Client: The target is a bacterial PIN domain-containing protein: MIVLDASALLTLLYQEPGHEVVSAHFPDCCISTVNLTEVVSRFVRDGHASQPVWQKLKATSIEFVPFSVEQAILASHLLSRTQPYGLSLADRACIALALLRGAPALTADRAWSQVQVGVTICTIR

The starting design is a nanobody: DVQLVESGGGLVQAGGSLRLSCAASGFTFSDYTMYWGRQAPGKGREWVSGISDGGSYTAYASSVKGRFTISRDNAKNTLYLQMNNLKPEDTALYYCARLVRDFLGWGLYMYWGQGTQVTVSS

The predicted pose of the binder on its target:
Amino acid sequence: MIVLDASALLTLLYQEPGHEVVSAHFPDCCISTVNLTEVVSRFVRDGHASQPVWQKLKATSIEFVPFSVEQAILASHLLSRTQPYGLSLADRACIALALLRGAPALTADRAWSQVQVGVTICTIR
Amino acid sequence: DVQLVESGGGLVQAGGSLRLSCAASGFTFSDYTMYWGRQAPGKGREWVSGISDGGSYTAYASSVKGRFTISRDNAKNTLYLQMNNLKPEDTALYYCARLVRDFLGWGLYMYWGQGTQVTVSS
Repeated sequence: MIVLDASALLTLLYQEPGHEVVSAHFPDCCISTVNLTEVVSRFVRDGHASQPVWQKLKATSIEFVPFSVEQAILASHLLSRTQPYGLSLADRACIALALLRGAPALTADRAWSQVQVGVTICTIR
Repeated sequence: DVQLVESGGGLVQAGGSLRLSCAASGFTFSDYTMYWGRQAPGKGREWVSGISDGGSYTAYASSVKGRFTISRDNAKNTLYLQMNNLKPEDTALYYCARLVRDFLGWGLYMYWGQGTQVTVSS
């Protein structure tokens, strides 16, 4: 199990450098619905309708995990350890899911390598 | 036509070893991330391991890490799984697969082979 942030999933979907790292984990990964919002919004910004994009994502093996109250509180707890490095609310939602699952998080954002948050952070480039 | 043909399965005693092969044809093998998955009796299919198109990055399910090794030979269009220290819980139908990365077109999905049976006796 690996938890994807939006940048990791977008790297796979747009076939950007590092996509091969994300691909290797593809059959056993999950993503928070907070980060799903970011991914679908990127396609909408690029001119795609949201429902067809969601249907294509839904057809994959990716587990889409609803953002719960428990996750919201975990994400809030992470503020002091993540904000100095520029991590967003959505980034904290990803890390909160990783904490809940006891699983590593995968990101394209190198800033995550500097945080100490109680889960393994893997960067794809 | 894309084909993935697994071989090398069989009956083996616990603690033994097997090497699975997957012969690929009908596509440019070296452009694709490849996988092994398995399906135990009465269970869903589970991911075992993945390997990048060039072979430089590998990933494993926790249940097999340290015992199984994925590798590929792009010159021979062949994927391998070396399975060591086999356990009865490793008994399953083993499949190779490739990832189709055509998200906006045909989709983002796994293309599975037919499978090869591995049976581990205690």

How does it sit?

Consultant: The structures and binding effects discussed here are all computed, not measured. The binder's CDR1 and CDR2 loops and framework Trp47 meet the target's mostly helical stretch from Glu20 to Asp28. In CDR3, Leu99, Leu108 and Met110 gather around target Phe26, while Phe103 and Leu104 reach a patch that includes target Phe43 and Lys56.

Client: Taking the best design so far as the baseline for each step, what does Asp53 to His in CDR2 do?

Consultant: Predicted binding is essentially unchanged. The aspartate only grazes target Glu20, and histidine rests against it more fully, but to no clear benefit. Asp53 stays.

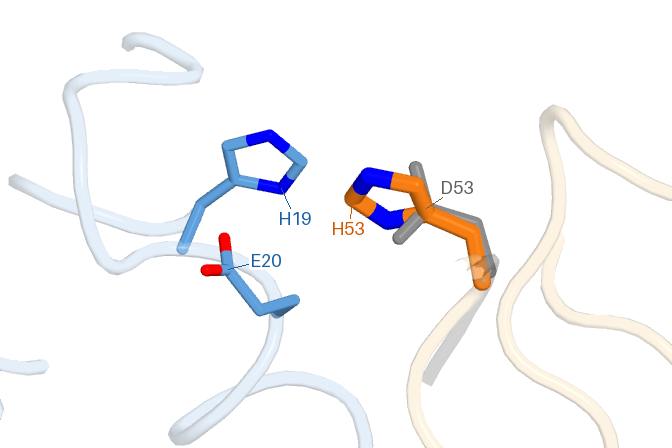
Asp53 to His near target His19 and Glu20, with the old side chain gray, the new one orange and target residues blue. Throughout, dashed lines are the polar contacts of just the one model drawn; the discussion ignores those that don't recur across predictions.

Client: And Ser52 to Arg, next door?

Consultant: That is expected to reduce affinity sharply. Serine sits against target Glu20, whereas the arginine variant has no reliable placement. Although the charges are complementary, such a long side chain may not fit.

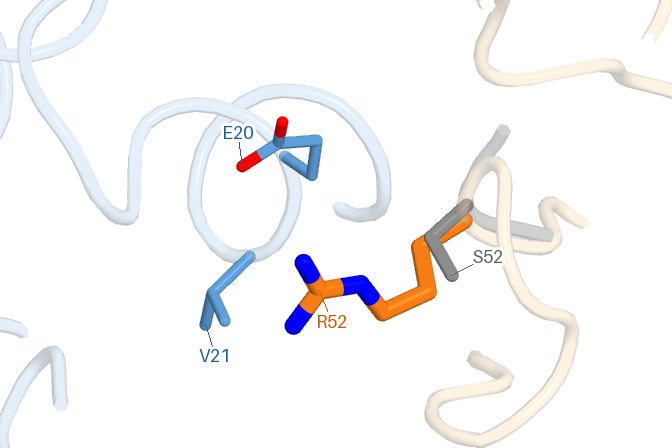
Ser52 to Arg beside target Glu20 and Val21.

Client: What about Leu108 to Tyr in CDR3?

Consultant: It is predicted to impair binding. Leucine touches target Phe26 and Thr60; tyrosine keeps Phe26 but exchanges Thr60 for Leu12 and Leu13. Binder Thr33 gains a hydrogen bond to target Ser23, but CDR3 loses backbone hydrogen bonds to target Gln15 and Lys56, and contact with His48. The ring may displace the loop.

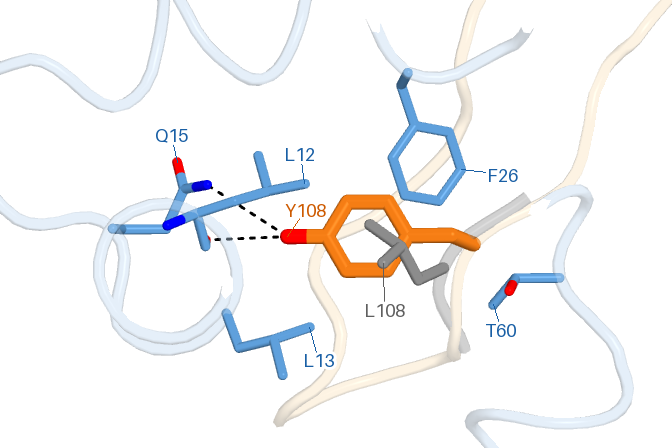
Leu108 to Tyr among target Leu12, Leu13, Gln15, Phe26 and Thr60.

Client: How does Asp53 to Ser fare?

Consultant: This change is expected to enhance affinity, and it enters the baseline. Serine hydrogen-bonds to target Glu20 through both backbone and side chain. A small neutral donor plausibly suits that carboxylate better than another acid, outweighing the loss of binder Arg101's backbone bond to target Gln15.

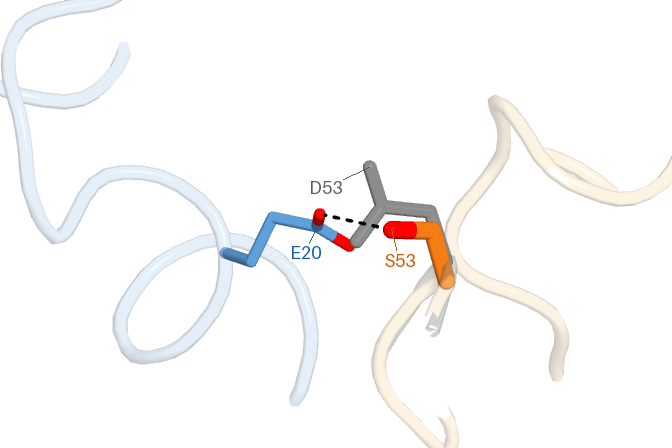
Asp53 to Ser beside target Glu20.

Client: What happens with Tyr109 to Gly in CDR3?

Consultant: The step is predicted to impair binding, so tyrosine stays. It has no lasting target contact, while glycine brushes target Phe26 and binder Thr33 gains a hydrogen bond to target Ser23. These contacts do not explain the decline.

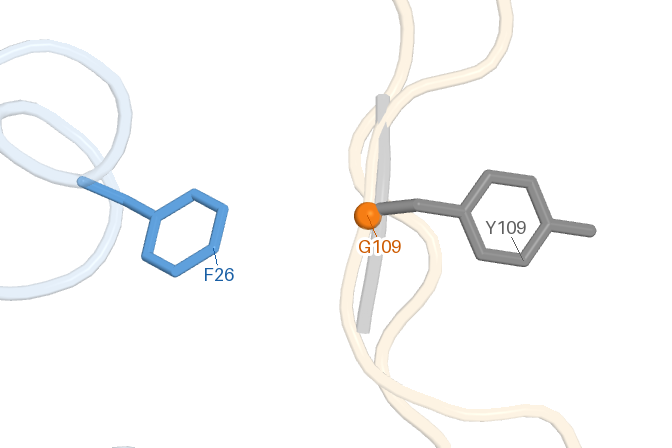
Tyr109 to Gly near target Phe26.

Client: And Leu108 to Val?

Consultant: Valine is expected to reduce affinity greatly. Leucine's packing against target Phe26 and Thr60 gives way to glancing contact with Ala59 and Thr60. The shorter side chain probably cannot reach the aromatic ring.

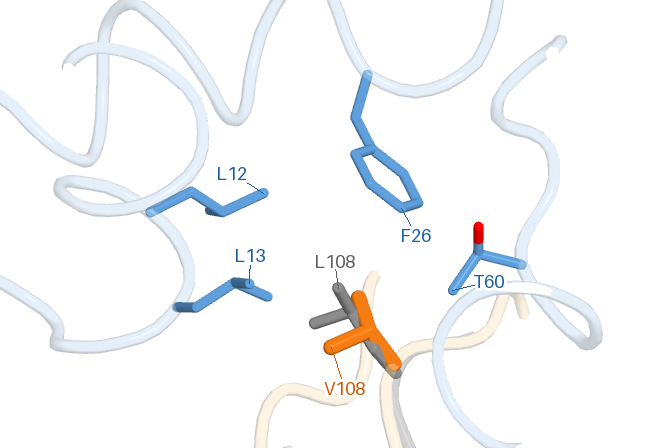
Leu108 to Val with target Leu12, Leu13, Phe26 and Thr60.

Client: What does Leu104 to Asp do in CDR3?

Consultant: It is predicted to improve binding greatly and is carried forward. Leucine lies against target Phe43 and His48, with a backbone hydrogen bond to Lys56; aspartate forms a salt bridge with that lysine. Binder Arg101 gains contact with target Gln15 and a hydrogen bond to the Leu12 backbone, and binder Thr33 bonds to target Ser23. These gains seem to outweigh binder Phe103 leaving target Leu13, Phe43 and Val53.

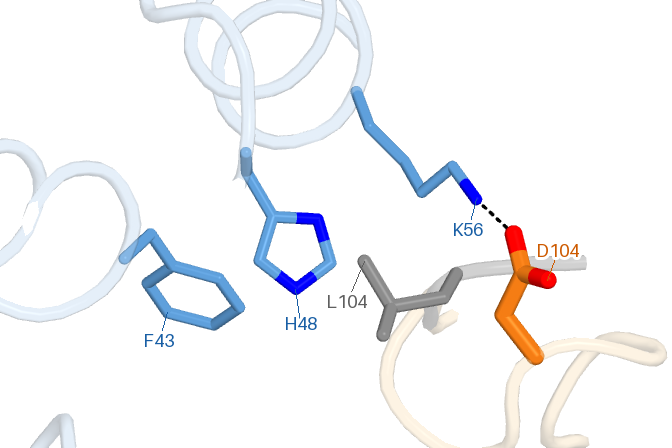
Leu104 to Asp with target Phe43, His48 and Lys56.

Client: What about Tyr109 to Gly on this baseline?

Consultant: Here it is expected to enhance affinity, and it is kept. Again tyrosine has no steady partner and glycine only skims target Phe26, so contacts do not explain the reversal. Perhaps glycine's flexibility suits the loop only once Asp104 is present.

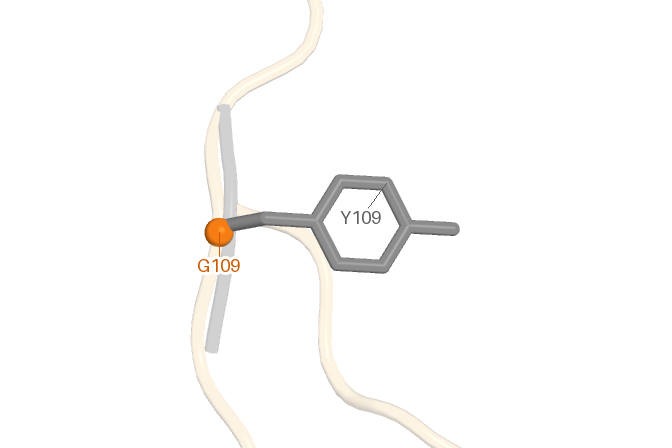
Tyr109 to Gly, with no target residue close enough to draw.

Client: And Leu99 to Trp, also in CDR3?

Consultant: Tryptophan is predicted to impair binding severely. It keeps leucine's contact with target Phe26 and adds Leu12 and Ser23. However, binder Leu108 shifts from target Leu12 to Thr60, and binder Asp102 loses a salt bridge to target Lys56. The added bulk appears to disturb its neighbors.

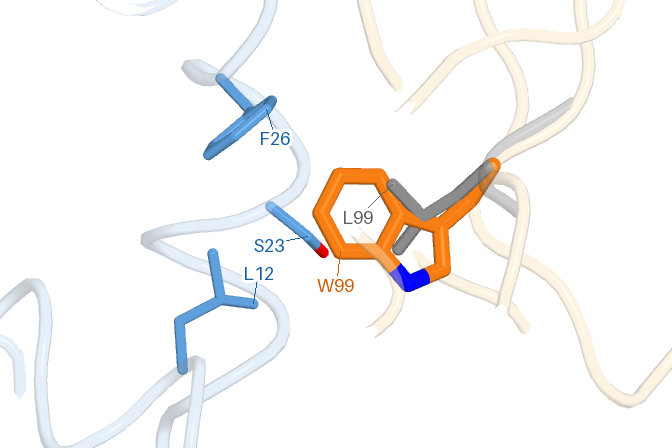
Leu99 to Trp among target Leu12, Ser23 and Phe26.

Client: How about Thr33 to Met in CDR1?

Consultant: That step is expected to reduce affinity. Threonine hydrogen-bonds to target Glu20 and Ser23. Methionine touches both, plus Ala24, but lacks the hydroxyl for those bonds, which is the likely cost. Binder Tyr57 also loses its packing against target His25.

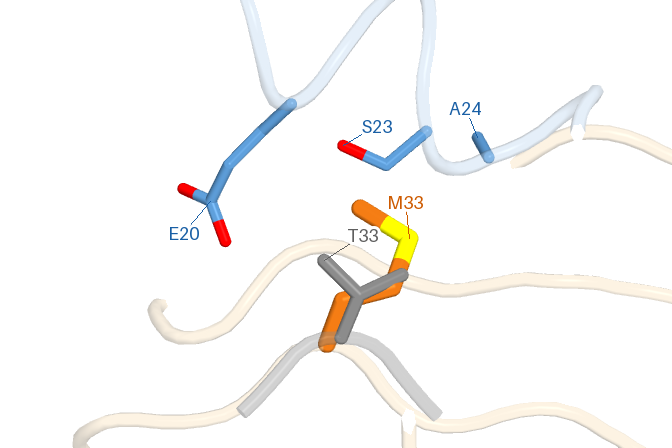
Thr33 to Met with target Glu20, Ser23 and Ala24.

Client: What comes of Gly50 to Leu in CDR2?

Consultant: It is predicted to impair binding heavily. Glycine lies just within reach of target Ala24, and with leucine no dependable binding arrangement emerges. There may be no room for the side chain.

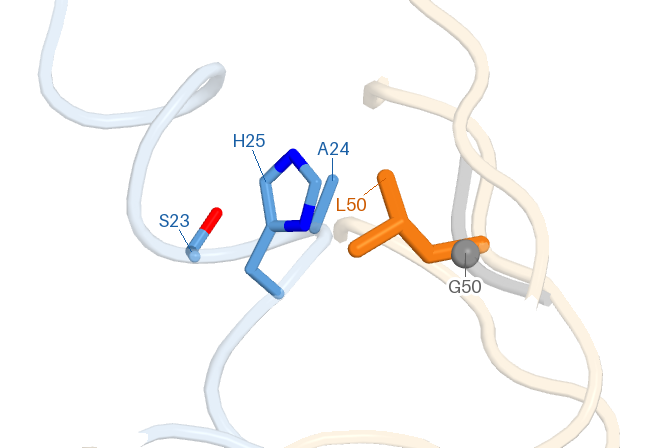
Gly50 to Leu, laid onto the earlier design's pose, near target Ser23, Ala24 and His25.

Client: And Gly50 to Asn?

Consultant: Asparagine, too, is expected to reduce affinity sharply. Glycine's light touch on target Ala24 again gives way to an uncertain pose, so a polar side chain seems no easier to accommodate.

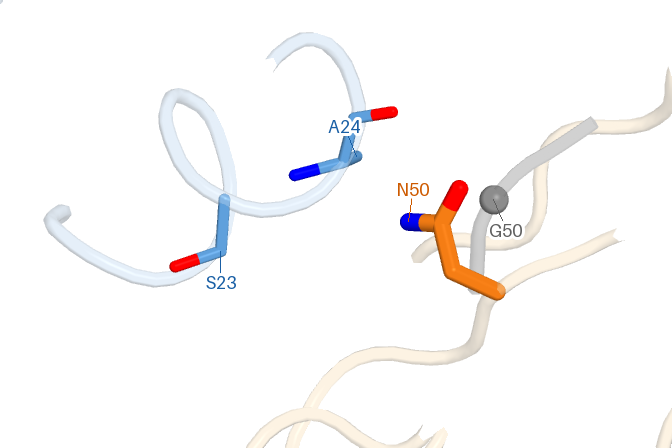
Gly50 to Asn near target Ser23 and Ala24.

Client: What of Gly50 to Asp?

Consultant: This is also predicted to impair binding greatly, with no trustworthy pose. Hydrophobic, neutral polar and acidic replacements fare alike, which suggests a need for glycine's small size or backbone freedom.

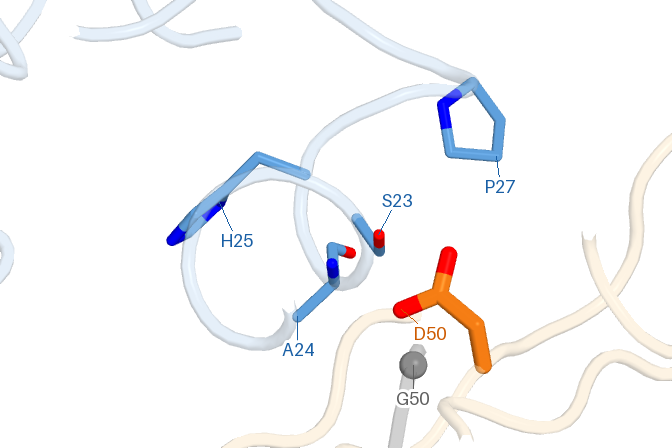
Gly50 to Asp near target Ser23, Ala24, His25 and Pro27.

Client: In CDR3, how does Arg101 to Ser fare?

Consultant: The change is expected to reduce affinity steeply. Arginine hydrogen-bonds to the backbone of target Leu12 and lies along Gln15, whereas serine scarcely reaches Gln15. The salt bridge from binder Asp104 to target Lys56 also disappears, so arginine may help position the loop.

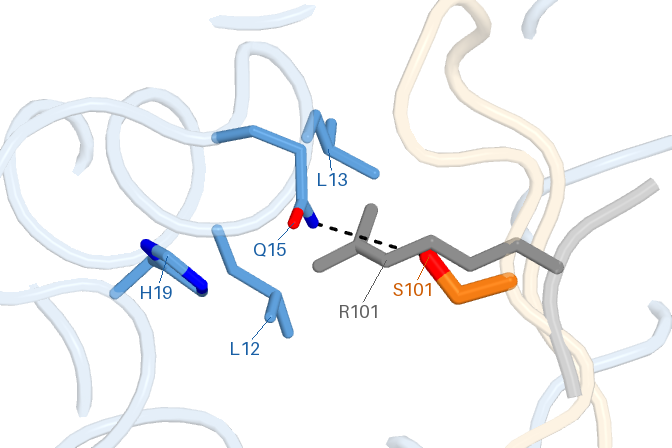
Arg101 to Ser with target Leu12, Leu13, Gln15 and His19.

Client: And Tyr35 to Arg in CDR1?

Consultant: Arginine is predicted to impair binding severely. Tyrosine covers target Ser23, Ala24 and Pro27 and hydrogen-bonds to the Ser23 backbone. The variant cannot be placed with confidence, perhaps because a flexible, charged chain is a poor substitute for that flat ring.

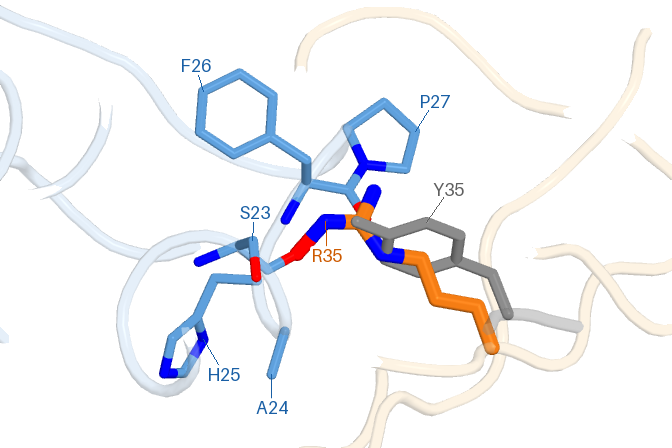
Tyr35 to Arg beside target Ser23 through Pro27.

Client: What does Gly109 to Leu do?

Consultant: It is expected to reduce affinity. Leucine gives up glycine's faint contact with target Phe26 and finds no stable partner. Binder Arg101 gains a hydrogen bond to the target's Leu13 backbone, but binder Met110 leaves target Pro27. Position 109 may act through loop shape.

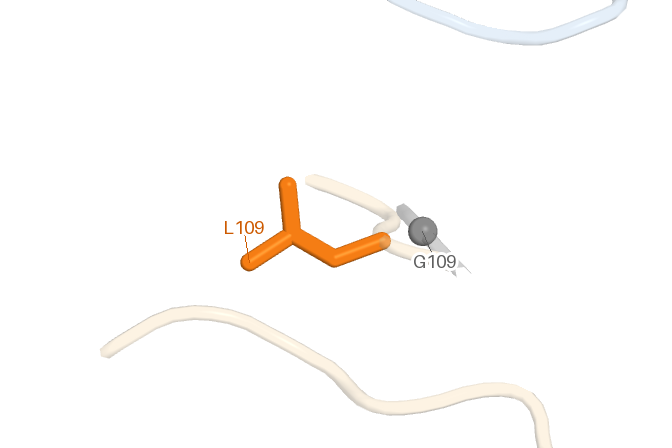
Gly109 to Leu, with no target residue near enough to show.

Client: How about Leu108 to Tyr on the present baseline?

Consultant: Here it is predicted to impair binding greatly. Tyrosine retains leucine's current partners, target Leu12, Leu13 and Phe26, and adds hydrogen bonds to Gln15 and the Leu12 backbone. Yet binder Arg101 loses its own bond to that backbone, and binder Met110 comes off target Phe26. Tyrosine's gains seem to come at its neighbors' expense.

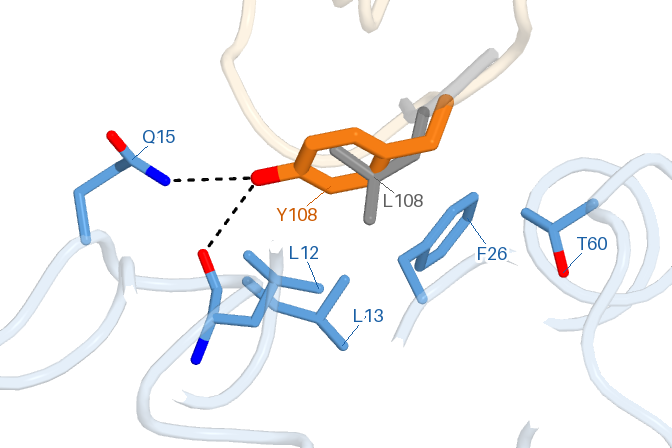
Leu108 to Tyr with target Leu12, Leu13, Gln15, Phe26 and Thr60.

Client: And Arg101 to Trp?

Consultant: That is expected to reduce affinity sharply. Tryptophan rests on target Leu13 and Gln15 without arginine's bond to the Leu12 backbone. Binder Asp102 and Asp104 lose their salt bridges to target Lys56, and binder Trp106 leaves target Phe43. New contacts from binder Phe103, Gly105 and Leu108 apparently cannot compensate.

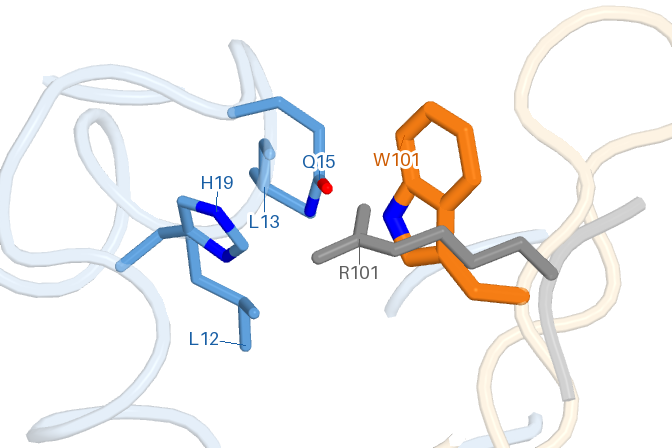
Arg101 to Trp with target Leu12, Leu13, Gln15 and His19.

Client: Which design comes out best overall?

Consultant: The one combining Asp53 to Ser, Leu104 to Asp and Tyr109 to Gly. Together they are predicted to improve binding greatly over the start, with a confidently modelled interface. Its sequence is: DVQLVESGGGLVQAGGSLRLSCAASGFTFSDYTMYWGRQAPGKGREWVSGISSGGSYTAYASSVKGRFTISRDNAKNTLYLQMNNLKPEDTALYYCARLVRDFDGWGLGMYWGQGTQVTVSS

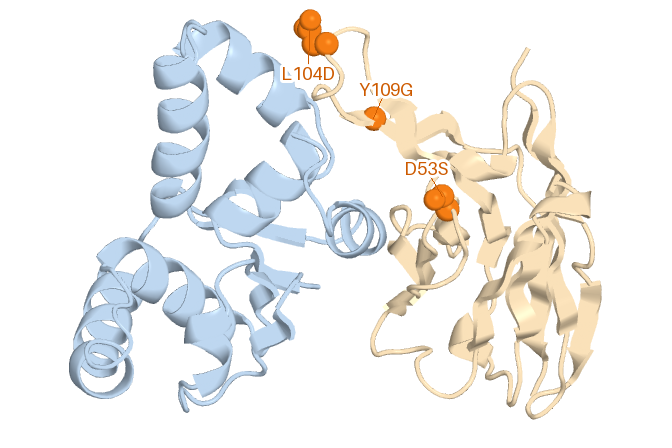
The final complex, with the target pale blue, the binder pale orange and side chains that differ from the start as orange spheres.

Client: So what does this target want from a binder?

Consultant: Near target Glu20, the predictions favor small hydroxyl-bearing side chains: binder Thr33 and Ser53 for hydrogen bonds, and Ser52 for a close fit. Along target Ser23 to Pro27, they favor the binder's aromatic Tyr35 and a bare Gly50. Binder Trp47 and Tyr57 also line this stretch, though no step tests them.

In CDR3, they favor negative charge facing target Lys56, supplied by Asp104 alongside Asp102, and the long donor Arg101 reaching the target's Leu12 backbone. Medium-sized hydrophobic residues, binder Leu99, Leu108 and Met110, surround target Phe26, while binder Trp106 covers target Leu13, Phe43 and Val53. Glycine at binder position 109 is favored only with Asp104 in place.

The predictions argue against enlarging binder positions 50, 52, 99 or 108, shortening Leu108, or giving up the hydrogen bonds of Thr33, Tyr35 and Arg101. They favor side chains that fit without disturbing their neighbors over those that simply touch more of the target.